Client: The target is a transposase helix-turn-helix domain-containing protein from Cyanophyceae.

Target sequence: MKNPLHYIHKYPHRTKRLLGIDFQQFLQLLEQAELSHTERQAELERQKVRINAKGGGRKPLLSVAEEVCLCLFYLRHYPTFEVLGLQFGVSKTEANDTVHYWLKILRVLLPASLRRTCGIKKQ

Starting nanobody, numbered sequentially along the chain: QLQLVESGGGLVQAGGSMRLSCAASGSIGDAYYGWHRQAPGKQRELVAAIYRRVTFYDDSVKGRFTISRDNTKNTVYLQMNSLKVEDTAVYYCARYDLGDDYPDYWGQGTQVTVSS

This is the structural model for those sequences.
């Protein structure tokens, strides 16, 4: 079974139900997420911090788009990390690490109204 | 009334390359474009999609196919490398206007046949 990112590309009108934001909002978020991810990875490299959440220098199993989708899916449905991992074809540890990584970024990228819709609390 | 016209299909040997084009009759703008394919006896499936700089690929083609766009030519491309027999299908270009629930426009398709 293909993961939820593949499903919403096949059925864009289902995106709000599955992720809490509509398809246009999701695509615009992905554009910003790619830039923020690149900047975050460059900052970690400058500080010579090991990136333990992704297996240290290994090629990631999921794309940025899949990881953002995974995080939004988690916040919308609150599955266990084991179930979340099954949905995206990753371990529960990878699912947990992915949610924690992206929650920090999405809190900054999403406007307040969409943060509420996605279940993200203001800090 | 936007029209989408696919071209570039044909016969190619396995391991070969081919480039498909989807020419739009107007500006391709900020719309979401997808390449779909339908093999004989199979359902139509999304192969690749593009919105501005954001791209999506089905796992079966990731690393072999590249979707791109040229706004000055109002054209969306699908570069297909390392072609396999299972890539044989009719390839369709589709446009989804953001803000609507359904794709608005489909091309008529172009046949791609990969021989072993």
């Amino acid at each position: 079974m293909k993961n939820p990112l593949h499903y919403i590309h096949k059925y864009p009108h289902r995106t709000k139900r599955l992720l809490g934001i509509d398809f246009q909002q999701f695509l615009q978020l992905l554009e910003q997420a790619e830039l923020s991810h690149t900047e975050r990875q460059a900052e970690l490299e400058r500080q010579k911090v090991r990136i333990n959440a992704k297996g240290g220098g290994r090629k990631p199993l999921l794309s940025v788009a899949e990881e953002v989708c995974l995080c939004l899916f988690y916040l919308r449905h609150y599955p266990t990390f084991e179930v979340l991992g099954l949905q995206f074809g990753v371990s529960k540890t990878e699912a947990n690490d992915t949610v924690h990584y992206w929650l920090k970024i999405l809190r900054v990228l999403l406007p307040a109204s969409l943060r509420r819709t996605c279940g993200i609390k203001k800090q | 009334q936007l029209q989408l016209v696919e071209s570039g299909g044909g016969l190619v040997q396995a391991g070969g390359s081919m480039r498909l084009s989807c020419a739009a009759s107007g500006s391709i703008g900020d719309a979401y474009y997808g390449w779909h394919r339908q093999a004989p006896g199979k359902q139509r499936e999304l192969v690749a999609a593009i919105y501005r700089r954001v791209t999506f690929y089905d796992d079966s083609v990731k690393g072999r196919f590249t979707i791109s766009r040229d706004n000055t030519k109002n054209t969306v491309y699908l570069q297909m490398n390392s072609l396999k027999v299972e890539d044989t299908a009719v390839y369709y270009c589709a446009r989804y206007d953001l803000g609507d629930d359904y794709p608005d426009y489909w091309g008529q398709g172009t046949q791609v046949t990969v021989s072993s």

Consultant: Every structure and every effect on binding here is a computational prediction, not a measurement.

Client: What would you expect Y51→L in the binder's CDR2 to do to binding strength?

Consultant: Probably weaken it greatly. Y51 rests against L27 and Q28 on a target helix, and with leucine no reliable bound arrangement emerges. Leucine is hydrophobic too, so the missing ingredient may be the ring's reach and flat face, or its hydroxyl.

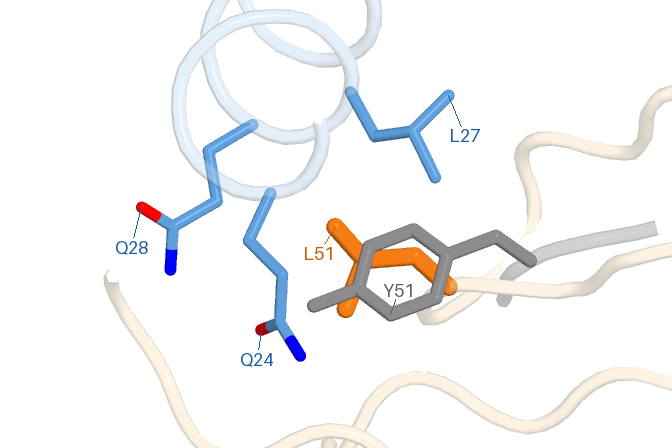
Y51→L beside target Q24, L27 and Q28, with the old side chain gray, the new one orange and target residues blue. In every panel, a dashed line is a polar contact in that particular model; some don't hold up in repeat predictions, and the text doesn't count them.

Client: Suppose L98→V were present in CDR3. Would this become a poorer binder?

Consultant: Yes, it is predicted to be poorer. Both leucine and valine touch target Q24, so the contact survives. Valine is shorter and branches closer to the backbone, which may make for a looser fit.

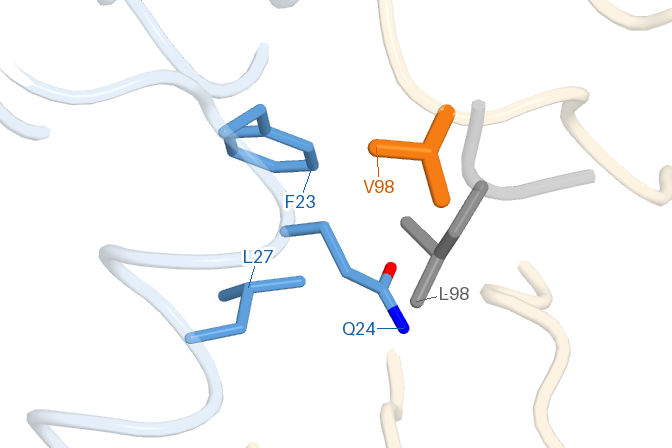
L98→V with target F23, Q24 and L27.

Client: Quick check on L98→S: gain, loss, or wash?

Consultant: A large predicted loss. Where leucine lies against target Q24, the small, polar serine leaves the complex without a dependable pose. Together with valine, this suggests that position 98 needs nonpolar bulk.

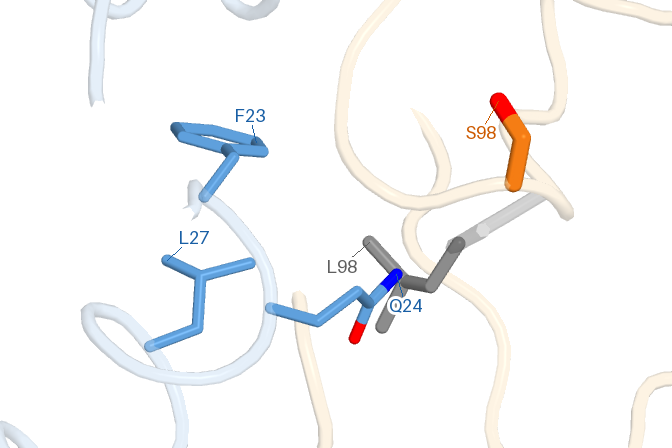
L98→S with target F23, Q24 and L27.

Client: Would the V54→K variant, in CDR2, bind less well than the parent, our best design so far?

Consultant: Yes, far less well in the prediction. V54 sits against target L30 and E31. Lysine might seem a natural partner for that glutamate, but the variant cannot be placed with confidence. A long, charged chain probably suits this partly hydrophobic spot poorly.

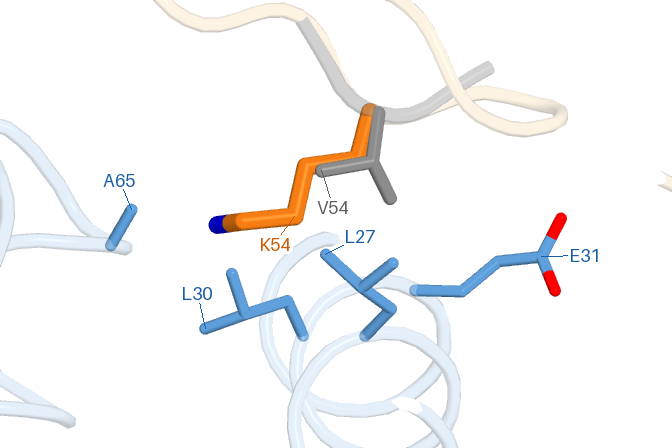
V54→K laid onto the parent's pose, with target L27, L30, E31 and A65.

Client: What should F56→P, also in CDR2, do to binding, if anything?

Consultant: Probably weaken it severely. F56 covers L5, H6 and H9 on a target helix, whereas the proline variant has no convincing pose. Proline both removes the aromatic surface and constrains the backbone, and either could be responsible.

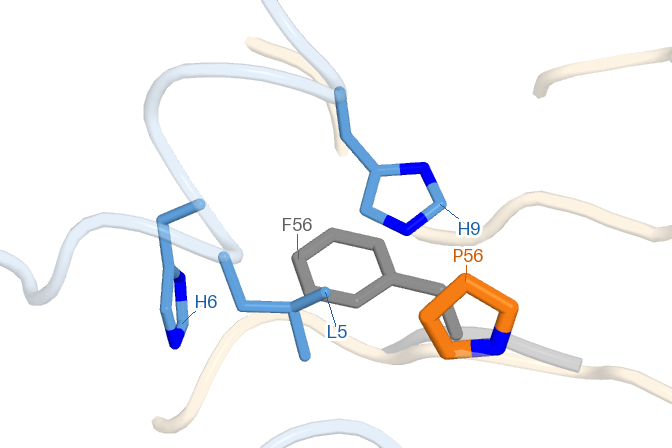
F56→P laid onto the parent's pose, with target L5, H6 and H9.

Client: Suppose it were F56→Y instead. Would the binder be poorer?

Consultant: No, it is predicted to be better. Tyrosine keeps a ring against target H6 and H9 and adds a hydrogen bond to H6, although the L5 contact drops out of this model. Histidine offers both a flat face and polar nitrogens, so a ring bearing a hydroxyl plausibly suits it. This variant becomes the parent.

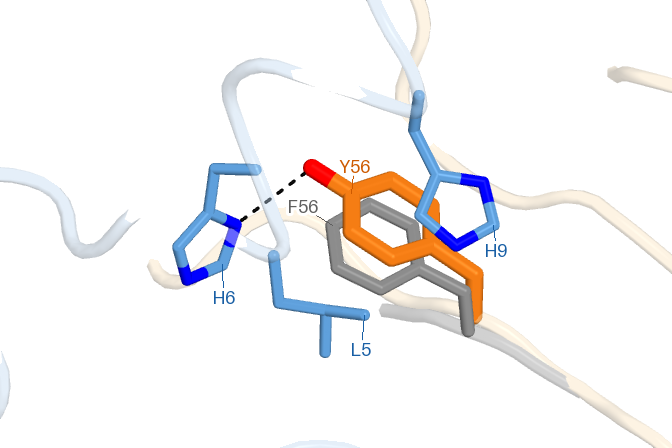
F56→Y with target L5, H6 and H9.

Client: And D58→Y in CDR2: gain, loss, or wash?

Consultant: A heavy computed loss. D58 forms a salt bridge with K2, in a loop at the target's N-terminus. Tyrosine replaces the negative charge with a bulky neutral ring, and the binder's placement becomes uncertain. The charge pair likely helps anchor it.

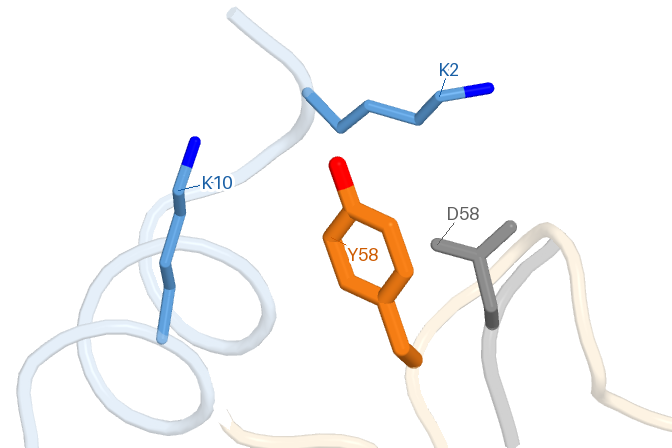
D58→Y with target K2 and K10.

Client: Would the neighboring Y57→T variant bind less well than the parent?

Consultant: Yes, it is expected to bind less well. Y57 only grazes target H6, and threonine makes no lasting contact. So faint a touch hardly explains the decline; an indirect effect on the binder's Y56 and D58 is possible.

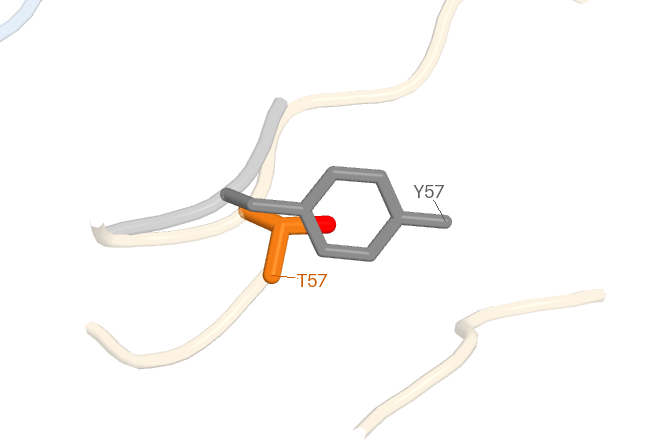
Y57→T, with no target residue near enough to draw.

Client: What would you expect from D100→I in CDR3?

Consultant: Probably no real change in binding. Neither aspartate nor isoleucine holds a contact with the target, so the added hydrophobic surface apparently has nothing to work with. The parent keeps D100.

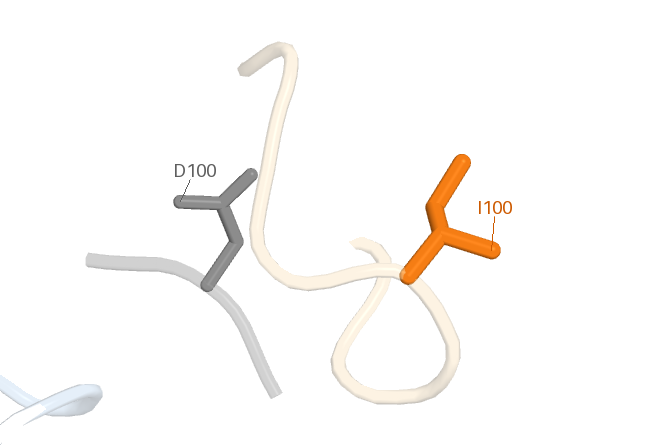
D100→I, with the old binder laid onto the new pose and no target residue close enough to show.

Client: If V54→F were present, would the binder become poorer?

Consultant: Yes, much poorer by prediction. Phenylalanine keeps valine's contacts with target L30 and E31 and also reaches E34. Meanwhile the binder's Y32, in CDR1, loses its packing against target L27 and gains a hydrogen bond to the backbone of H9. The larger ring may shift the binder out of its preferred seat, so touching more of the target need not mean fitting it better.

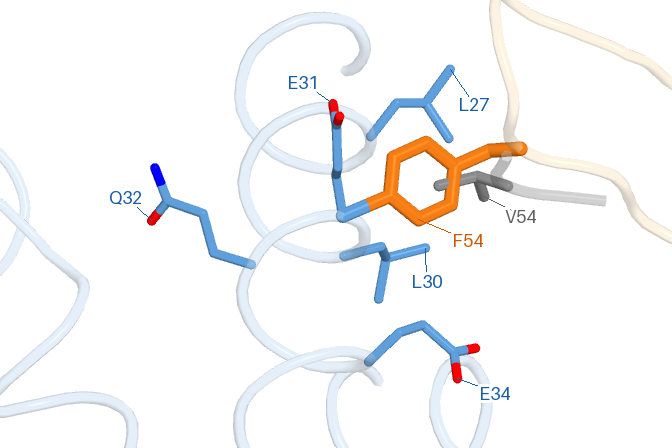
V54→F with target L27, L30, E31, Q32 and E34.

Client: Quick check on Y56→I: gain, loss, or wash?

Consultant: A large modelled loss. Tyrosine lies against target H6 and H9 and hydrogen-bonds to H6, while isoleucine yields no trustworthy pose. Its branched aliphatic shape is probably a poor substitute for a flat ring beside these histidines.

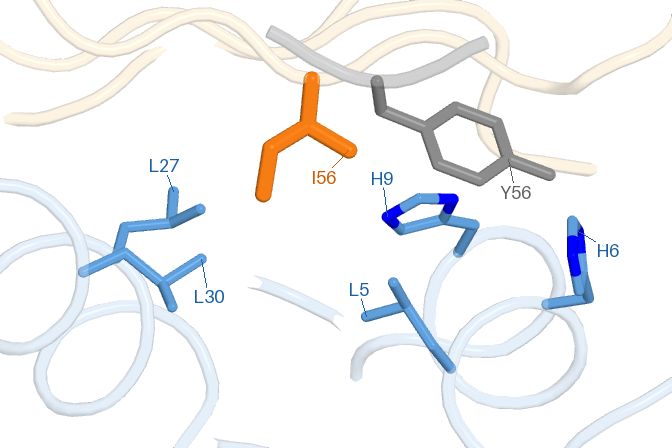
Y56→I with target L5, H6, H9, L27 and L30.

Client: Would the Y56→M variant bind less well than the parent?

Consultant: Yes, predicted binding is far weaker. Methionine is longer and more flexible than isoleucine, yet it too gives no settled complex in place of tyrosine's hold on target H6 and H9. Hydrophobicity alone seems insufficient here.

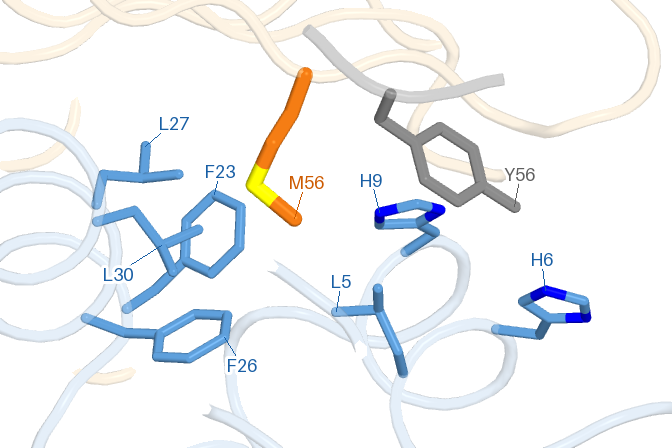
Y56→M with target L5, H6, H9, F23, F26, L27 and L30.

Client: What effect on binding would you expect from Y96→R in CDR3?

Consultant: Probably a strengthening. Y96 touches target P12 and F23 in the starting design, but has no consistent contact in the current parent. Arginine settles against P12, perhaps because its long, flexible chain reaches where the ring no longer does. No salt bridge appears, so charge pairing is not the evident reason. R96 is carried forward with Y56.

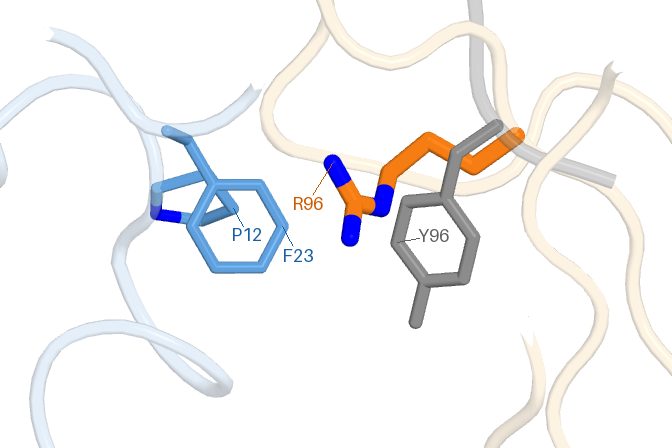
Y96→R with target P12 and F23.

Client: Suppose CDR1 carried I28→L. Would that make a poorer binder?

Consultant: No, it is predicted to be about as good. Neither isomer engages the target steadily. Elsewhere the binder's L98 loses contact with target L27, at no apparent cost. I28 stays.

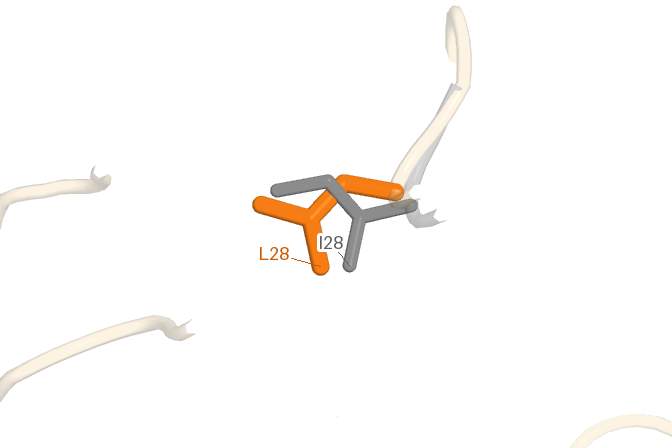
I28→L, with no target residue within drawing range.

Client: P103→T in CDR3: gain, loss, or wash?

Consultant: A predicted gain. Neither residue has a stable target contact of its own, but the binder's Y102 now lies against target P12 and H13, and its Y51 regains the packing with target Q28 seen at the start. Removing proline's backbone constraint may let CDR3 bring Y102 onto the target. T103 joins the parent.

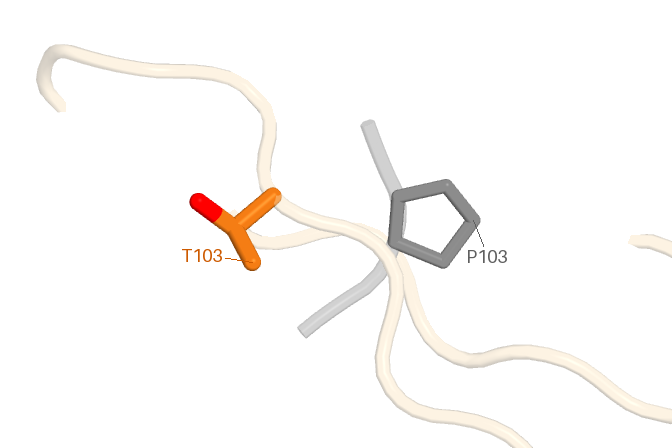
P103→T, with the old binder laid onto the new pose and no target residue near enough to draw.

Client: Would the Y57→L variant bind less well than this parent?

Consultant: No, about as well in the prediction. Here neither tyrosine nor leucine maintains a target contact. Leucine may preserve local structure better than threonine does, though those substitutions sit in different parents, which limits the comparison. Y57 is retained.

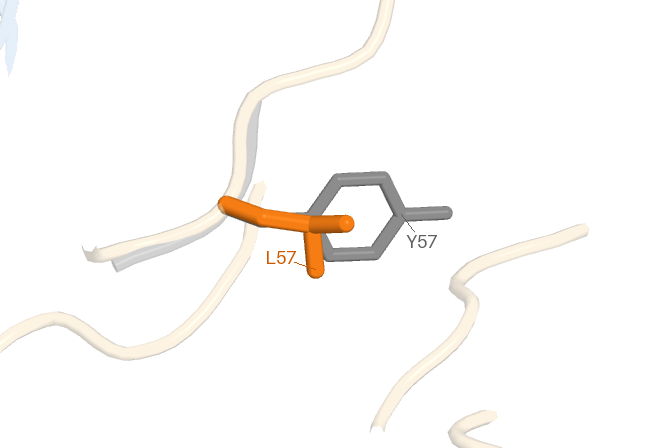
Y57→L, with no target residue close enough to show.

Client: What would you expect the reversal R96→Y to do now?

Consultant: Probably weaken binding. In this parent R96 rests on target P12 and hydrogen-bonds to the backbone of H9, and tyrosine does neither. The binder also loses Y56 packing with target L5, L98 packing with target L27, and a salt bridge from its framework K62 to target E66. A new hydrogen bond from its Y51 to target Q28 evidently does not compensate. Arginine seems to help seat the whole binder, and it stays.

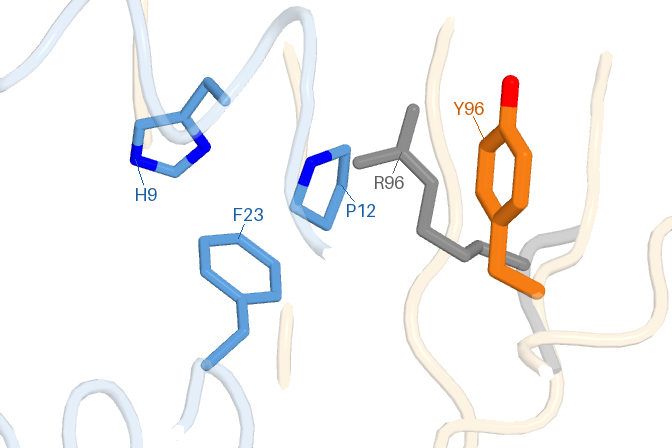
R96→Y with target H9, P12 and F23.

Client: With Y102→F in CDR3, would the binder be poorer?

Consultant: No, computed binding is about the same. Phenylalanine keeps the packing against target P12, H13 and F23, giving up the hydrogen bond to the F23 backbone. The ring therefore appears to matter more than the hydroxyl. The parent keeps Y102.

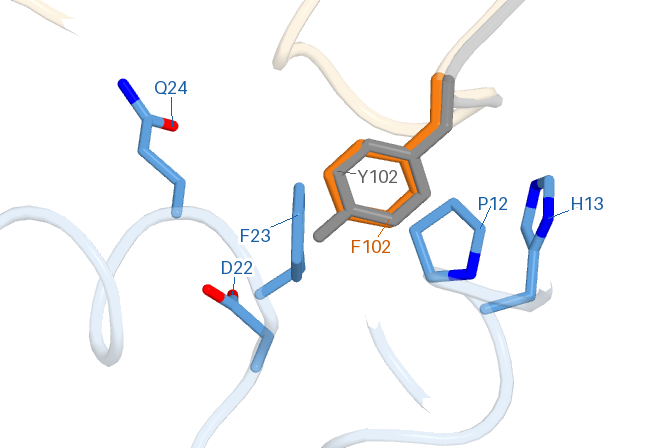
Y102→F with target P12, H13, D22, F23 and Q24.

Client: Quick check on Y56→G: gain, loss, or wash?

Consultant: A predicted loss. In this parent Y56 covers target L5, H6 and H9 and hydrogen-bonds to H6, and glycine keeps none of that. The drop is milder than with isoleucine or methionine, possibly because the remodelled CDR3 now helps hold the binder in place, though the differing parents leave that unsettled. Y56 stays.

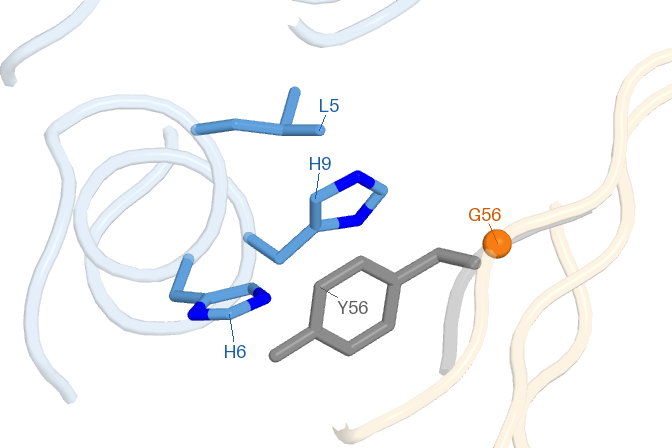
Y56→G with target L5, H6 and H9.

Client: Which design comes out best overall?

Consultant: The one carrying F56→Y/Y96→R/P103→T. It is predicted to bind far better than the starting nanobody, with a confidently modelled interface.

Its sequence: QLQLVESGGGLVQAGGSMRLSCAASGSIGDAYYGWHRQAPGKQRELVAAIYRRVTYYDDSVKGRFTISRDNTKNTVYLQMNSLKVEDTAVYYCARRDLGDDYTDYWGQGTQVTVSS

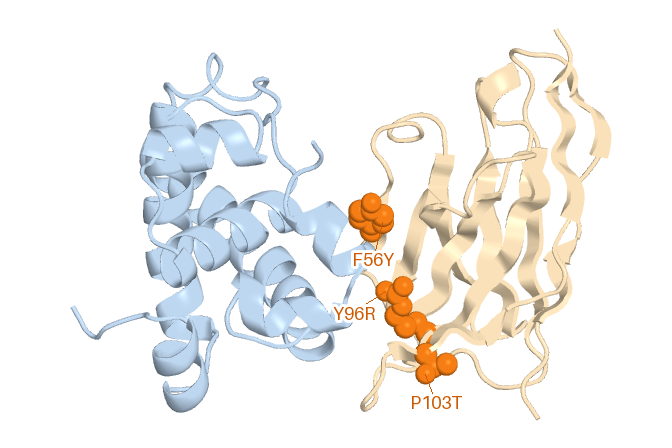
The whole final complex, with the target pale blue, the binder pale orange and the side chains of F56→Y/Y96→R/P103→T as orange spheres.

Client: What does this target want from a binder?

Consultant: The predictions favor aromatic rings laid against its helices, supported by polar contacts. In CDR2, they prefer tyrosine at 56 for target L5, H6 and H9, tyrosine at 51 for L27 and Q28, a compact valine at 54 for L30 and E31, and aspartate at 58 to pair with K2.

In CDR3, they favor arginine at 96 for target P12 and the H9 backbone, leucine at 98 for F23, Q24 and L27, and tyrosine or phenylalanine at 102 for P12, H13 and F23. Threonine is preferred to proline at 103, apparently for what it lets the neighboring ring do.

Other modelled contacts are untested by substitution. The binder's Y32 meets target H9, F23 and L27, its L46 touches H9, and its D101 makes a backbone hydrogen bond with H13. Its R52 and K62 form salt bridges with target E31 and E66 respectively, while its D59 sits near the like-charged E66, a possible source of repulsion.

The predictions argue against replacing the rings at 51 and 56 with nonaromatic residues, putting a long or bulky side chain at 54, shrinking 98, trading the charge at 58 for a ring, or placing threonine at 57. Positions 28 and 100 tolerate the substitutions tried, with no expected benefit.